# Minibinder design against a Ktedonobacter response regulator receiver protein

The starting design is a 94-residue minibinder that lays the edge of its sheet against a response regulator receiver protein from Ktedonobacter. Its structures are predicted, and every binding outcome here is computed from them rather than measured.

Target: MPKRVLVVEDEADIQTAVRTLLENSDYEVTSAENGLVALELLEQGLQPDILLLDLMTPSMSGYSLLYELHRRGISNTFSTIVMSGDVLTKQQIDLFGIKGFISKPFDIDELQAMIASV

Starting design: NASSRSRRGYDHVEMMQGLGLIIVVLRDANGEKTKFKIPAEESDLSDPEVRAAYERLRAAVERAMADPANDALRQEVIDAARELERLVKELQAQ

Here is the predicted structure of the unmutated complex.
Amino acid sequence: MPKRVLVVEDEADIQTAVRTLLENSDYEVTSAENGLVALELLEQGLQPDILLLDLMTPSMSGYSLLYELHRRGISNTFSTIVMSGDVLTKQQIDLFGIKGFISKPFDIDELQAMIASV
Amino acid sequence: NASSRSRRGYDHVEMMQGLGLIIVVLRDANGEKTKFKIPAEESDLSDPEVRAAYERLRAAVERAMADPANDALRQEVIDAARELERLVKELQAQ
């Protein structure tokens, strides 16, 4: 029963590396280059088990995506793991229901371990 | 809220290591991207000179991430990435 991962990452080479890791671990992967594409996929009926979200995207910040998911009441429908160079406050973590956090710069092994744990 | 950090959507630096690659990406205020994709296995990173260059690059990236609009810090990342790339290529040519 493969878990479904929605990856939000705008850098193509990082996105490819993450997809390769996850598909070799038997996850089903859907990729979005920014939060707007991710929202469109969710509105079209994509039901991920895990949202892997890079907060630092150019068009729609990951913070804006997290807020919109919260506003729509769907933050609980999947496990959210955040990749960030910034420190999130406890208030932000609680508000958005974040289940995991990966600091940037990161090693791909850290990502693998985090996704397996949720 | 981190709204001031979202203003840096064009000025930012990121780095990932794994799957035999080191990837460094910089975006400037004009939206221009500079990218390094350095093929480096764990055995390459065991070489002391390569390892030292890798750690210098990582430290430069961390400094630039803390002040992403700082051109001097961004140039330090570029210089460190070029040096690491050169050293890895030299090692692999042996």

Binder strand 1 pairs, backbone to backbone, with target F106 and I108. Strands 2 and 3 face the acidic target residues D10, E11 and D13, and helix 3 covers target K104 and P105. Swaps always name binder residues, and each trial is compared with the baseline, the best design so far.

Trial 1. On this prediction, R8→H with R58→H would leave binding about the same. Position 8, in helix 1, stays clear of the target. In helix 3, histidine rests on target P105 as arginine did, so that contact does not appear to need a positive charge.

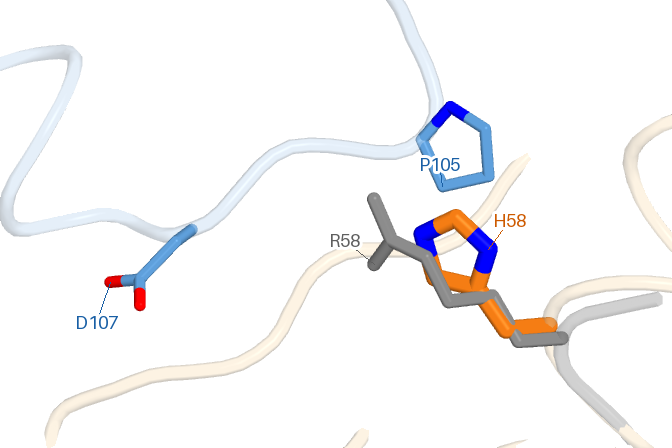
R58→H beside target P105 and D107, with the old side chain gray, the new one orange and target residues blue. Each close-up shows one of several predicted models, with close polar atoms joined by dashes; only those that persist from model to model count as bonds in the text.

Trial 2. The H12→F, K37→T variant is a drop, predicted to bind worse. Strand 1 loses a faint contact with target M56. In strand 3, the short, neutral threonine only grazes target D13, where lysine made a salt bridge, a plausible cost. Binder M65 also leaves target P105.

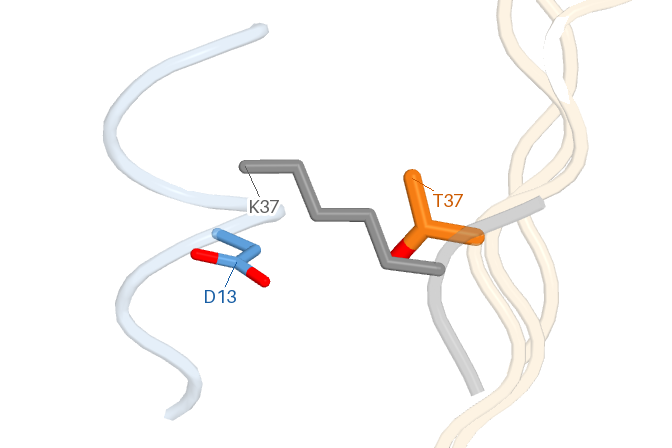
K37→T beside target D13.

Trial 3. Carrying E14→S and M65→L, the binder is predicted to bind better than the baseline. E14, in strand 1, formed a salt bridge with target K104 but crowded the acidic E9, E11 and D54. Serine hydrogen-bonds to K104 and probably relieves that repulsion. In helix 3, leucine keeps contact with target K104 and trades P105 for G85, while binder R7 gains target Y63. Both swaps are carried forward.

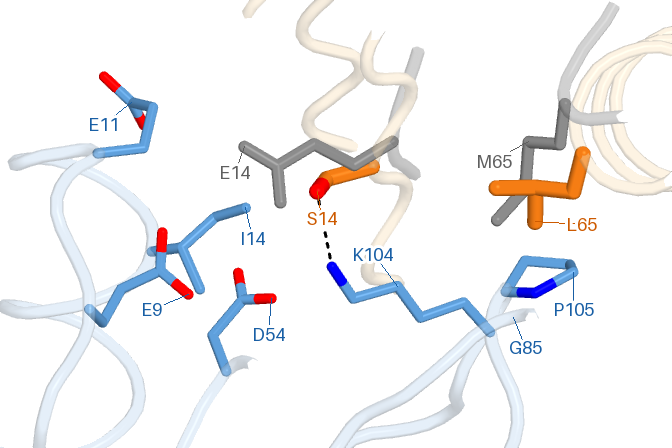
E14→S and M65→L among target E9, E11, D54, G85, K104 and P105.

Trial 4. It seems from the prediction that the R27→E, K35→R variant binds less strongly. Glutamate in strand 2 gives up the salt bridge to target D10, although binder K33 picks it up. In strand 3, arginine pairs with target E11 but misses D13, which lysine also reached. Binder S14 loses its hydrogen bond too, so several losses may contribute.

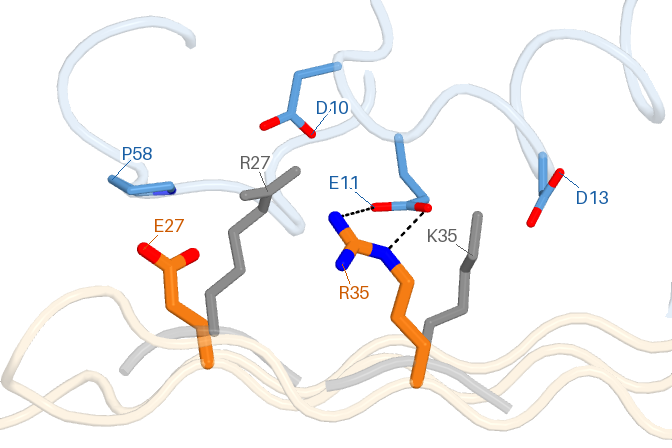
R27→E and K35→R near target D10, E11 and D13.

Trial 5. M16→V with Q17→E would weaken predicted binding. The shorter valine keeps target F106 and touches I14, but lets go of A17 and I108. Glutamate preserves strand 1's backbone pairing yet puts a negative charge beside target D107. Poorer hydrophobic coverage and repulsion are both plausible causes.

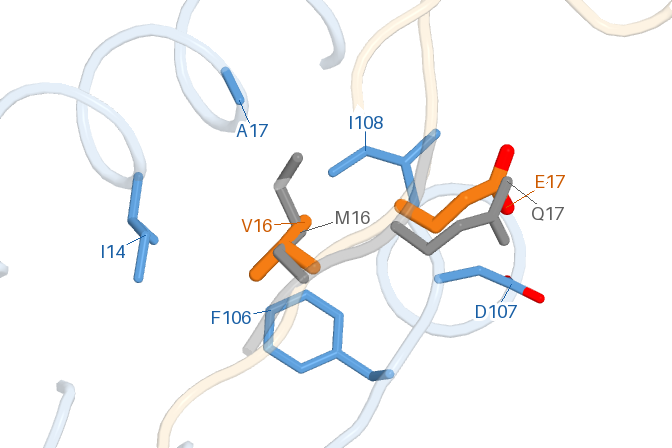
M16→V and Q17→E near target I14, A17, F106, D107 and I108.

Trial 6. The Y10→T, Q17→R variant is a keeper, expected to bind better. In the loop before strand 1, threonine meets target D86, where tyrosine only brushed M56. Arginine retains the backbone pairing and lies along target D107, adding a salt bridge that suits this acidic neighbor. Either swap may help, and both join the baseline.

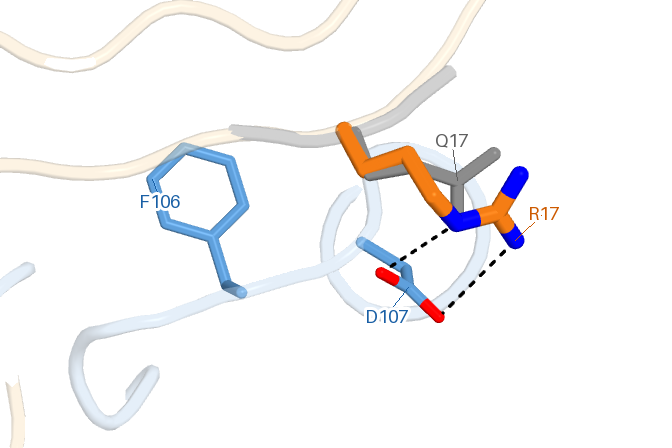
Q17→R beside target F106 and D107.

Trial 7. With L19→R and I23→K, the binder is predicted to bind far worse. Loop residue L19 nestled against target A17, T20 and I108, whereas arginine only skims the surface nearby. In strand 2, lysine gains salt bridges to target E11 and D13 but loses I14. The new charge pairs apparently cannot replace the hydrophobic contacts.

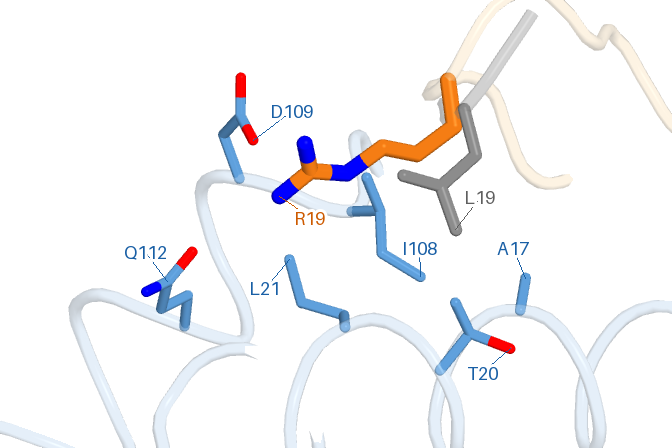
L19→R near target A17, T20, L21 and I108.

Trial 8. The S14→E, R17→Q variant appears to bind less strongly in the prediction. Both swaps restore starting residues. Glutamate pairs with target K104 again but sits close to E9, D10 and D54, and glutamine forfeits the D107 salt bridge. This supports the earlier changes at these positions without separating their effects.

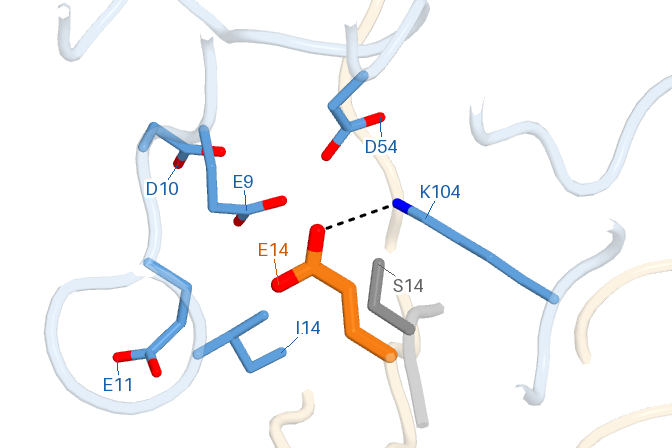
S14→E among target E9, D10, D54 and K104.

Trial 9. On this prediction, L57→A with R58→W would strengthen binding. Both lie in helix 3, where position 57 stays out of the interface. R58, which in this baseline also pairs with target D107, gives way to a broad ring covering P105 and F106. That added nonpolar contact is the likelier cause, though alanine could act indirectly. Both swaps are kept.

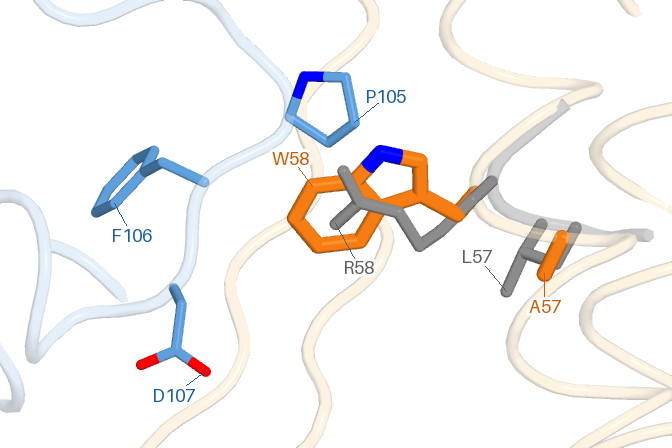
L57→A and R58→W near target P105, F106 and D107.

Trial 10. The R5→V, R27→L variant brings no predicted gain or loss. Helix 1 gives up a glancing contact with target D86. Leucine at 27 exchanges the salt bridge to target D10 for contact with M56. Unlike the earlier glutamate, it may offer enough in return. The baseline stands.

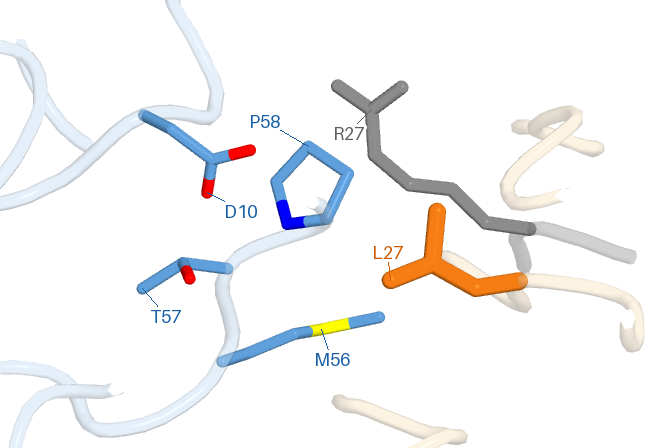
R27→L near target D10 and M56.

Trial 11. Carrying R17→N and E62→Q, the binder is expected to bind like the baseline, and neither swap is kept. Asparagine holds the backbone pairing and hydrogen-bonds to target D107, so a neutral partner may serve there. In helix 3, glutamine leans on target P105 as glutamate did.

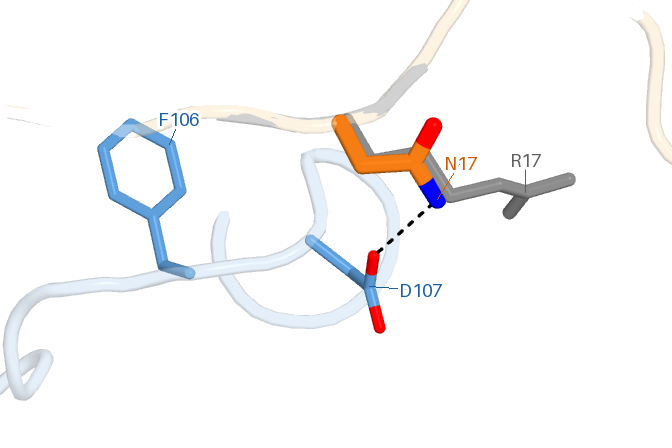
R17→N beside target F106 and D107.

Trial 12. It seems that the M15→V, R17→K variant binds far less strongly, as modelled. In strand 1, valine still touches target P105 and pairs with the F106 backbone, while lysine keeps the D107 salt bridge. The contacts do not explain the drop.

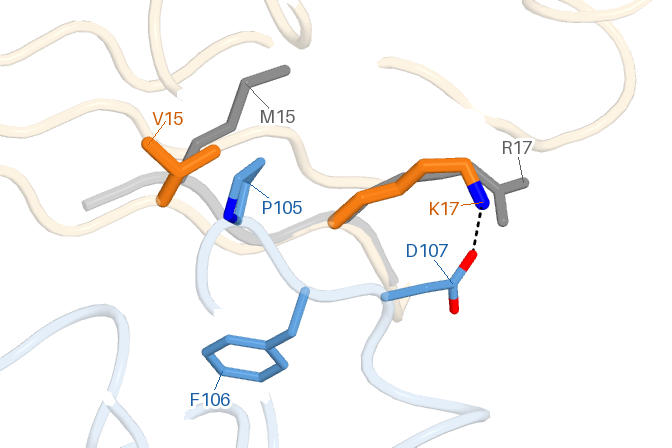
M15→V and R17→K beside target P105, F106 and D107.

Trial 13. R17→Y with L65→F would make predicted binding weaker. Tyrosine keeps the backbone pairing but offers target D107 no polar contact. Phenylalanine adds target S84 to the G85 and K104 contacts. The missing D107 interaction could be responsible, as could the extra bulk at 65.

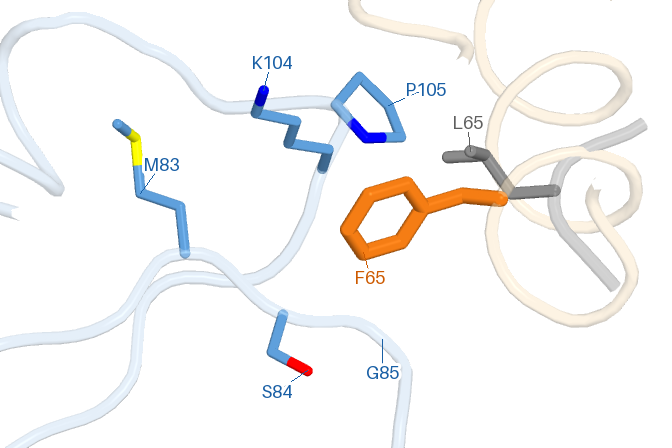
L65→F near target S84, G85 and K104.

Trial 14. The R17→W, W58→Y variant is a drop, predicted to bind far worse. Tryptophan lies against target D107 but cannot balance its charge. The smaller ring at 58 keeps target P105 and loses F106. The two losses may compound each other.

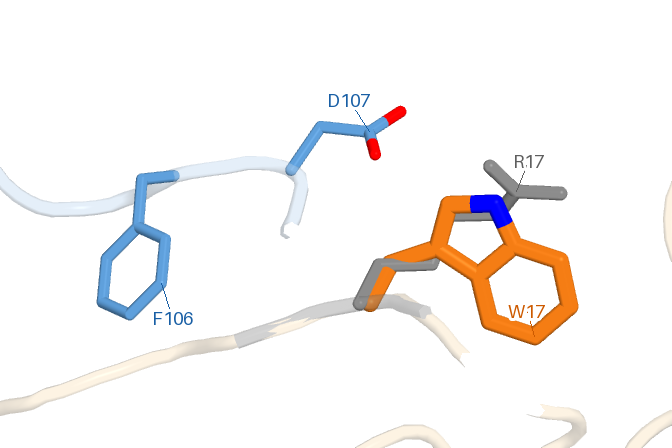
R17→W beside target F106 and D107.

Trial 15. With H12→K and R17→K, predicted binding is about level with the baseline, which stays. K12 forms salt bridges with target E9, D10 and D54 but approaches the positive K104, which may cancel the benefit. K17 again pairs with target D107. Its tolerance here casts suspicion on M15→V in trial 12, unless K12 masks a cost.

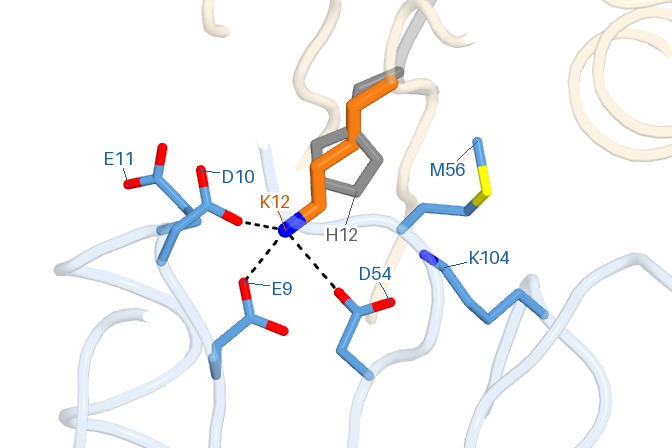
H12→K among target E9, D10, D54 and K104.

Trial 16. The V25→E, E62→D variant appears to bind far less strongly in the prediction. In strand 2, glutamate still touches target E11 but brings like charge near D10, and binder K33 switches from E11 to D10. The shorter aspartate hardly reaches target P105. Repulsion and lost contact may both matter.

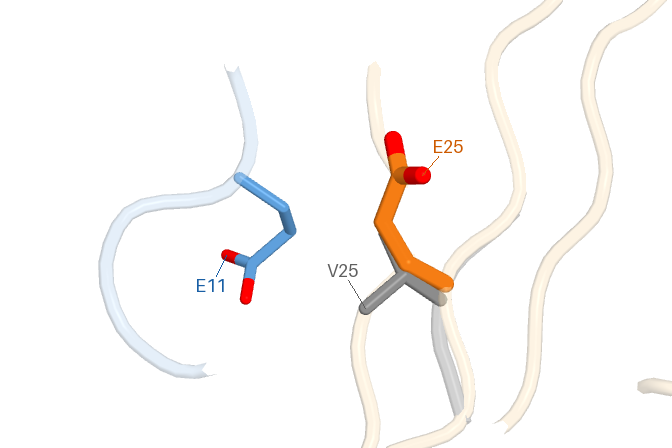
V25→E beside target E11.

Trial 17. On this prediction, K35→R with V61→I would make binding much weaker. As in trial 4, arginine pairs with target E11 and misses D13. In helix 3, isoleucine touches target P105 as valine did. The repeated loss suggests lysine fits position 35 better, though the contacts hardly account for so large a drop.

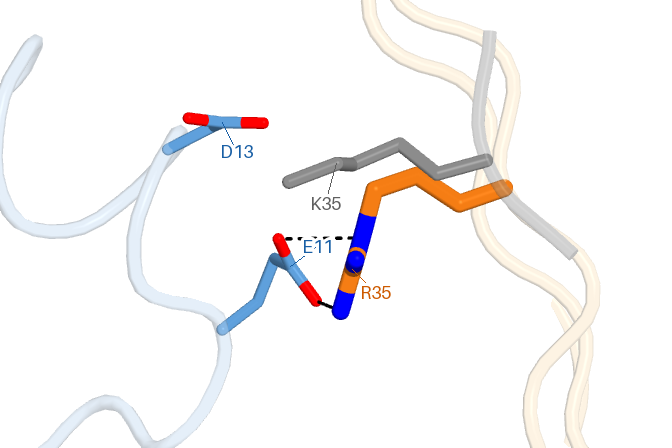
K35→R beside target E11 and D13.

The best design comes from trial 9 and carries Y10→T, E14→S, Q17→R, L57→A, R58→W and M65→L. It is predicted to bind far better than the start, with a confidently modelled interface, although T10 and S14 are not among its final contacts.

Final design: NASSRSRRGTDHVSMMRGLGLIIVVLRDANGEKTKFKIPAEESDLSDPEVRAAYERAWAAVERALADPANDALRQEVIDAARELERLVKELQAQ

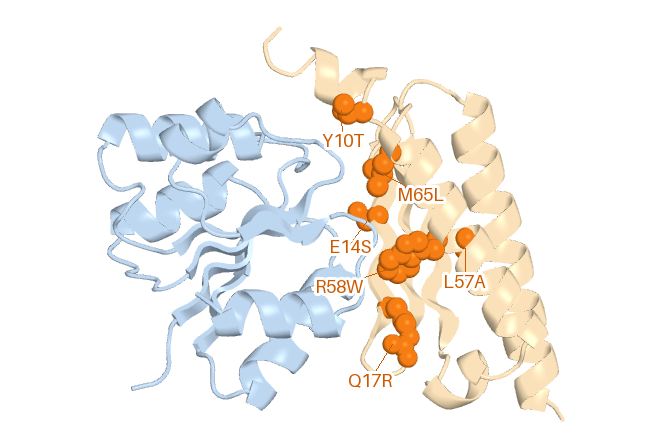
The final complex, with the target pale blue, the binder pale orange and side chains that differ from the start as orange spheres.

Since swaps came in pairs, what the predictions favor at each position is an inference. They favor strand 1 paired with the backbone of target F106 and I108, with methionines at binder 15 and 16. Binder 17 does best with a partner for target D107, whether arginine, asparagine or probably lysine. Hydrophobic L19 and I23 cover the target helix around I14 and A17, while W58, V61, E62 and L65 cover the stretch from target K104 to F106.

At the target's acidic patch, the predictions favor a small, neutral residue at binder 14, valine at 25, and lysines at 33, 35 and 37, with arginine or leucine at 27. They disfavor acids at binder 14, 17, 25 and 27, aromatics at 17, arginine at 35, and charged replacements for L19 and I23.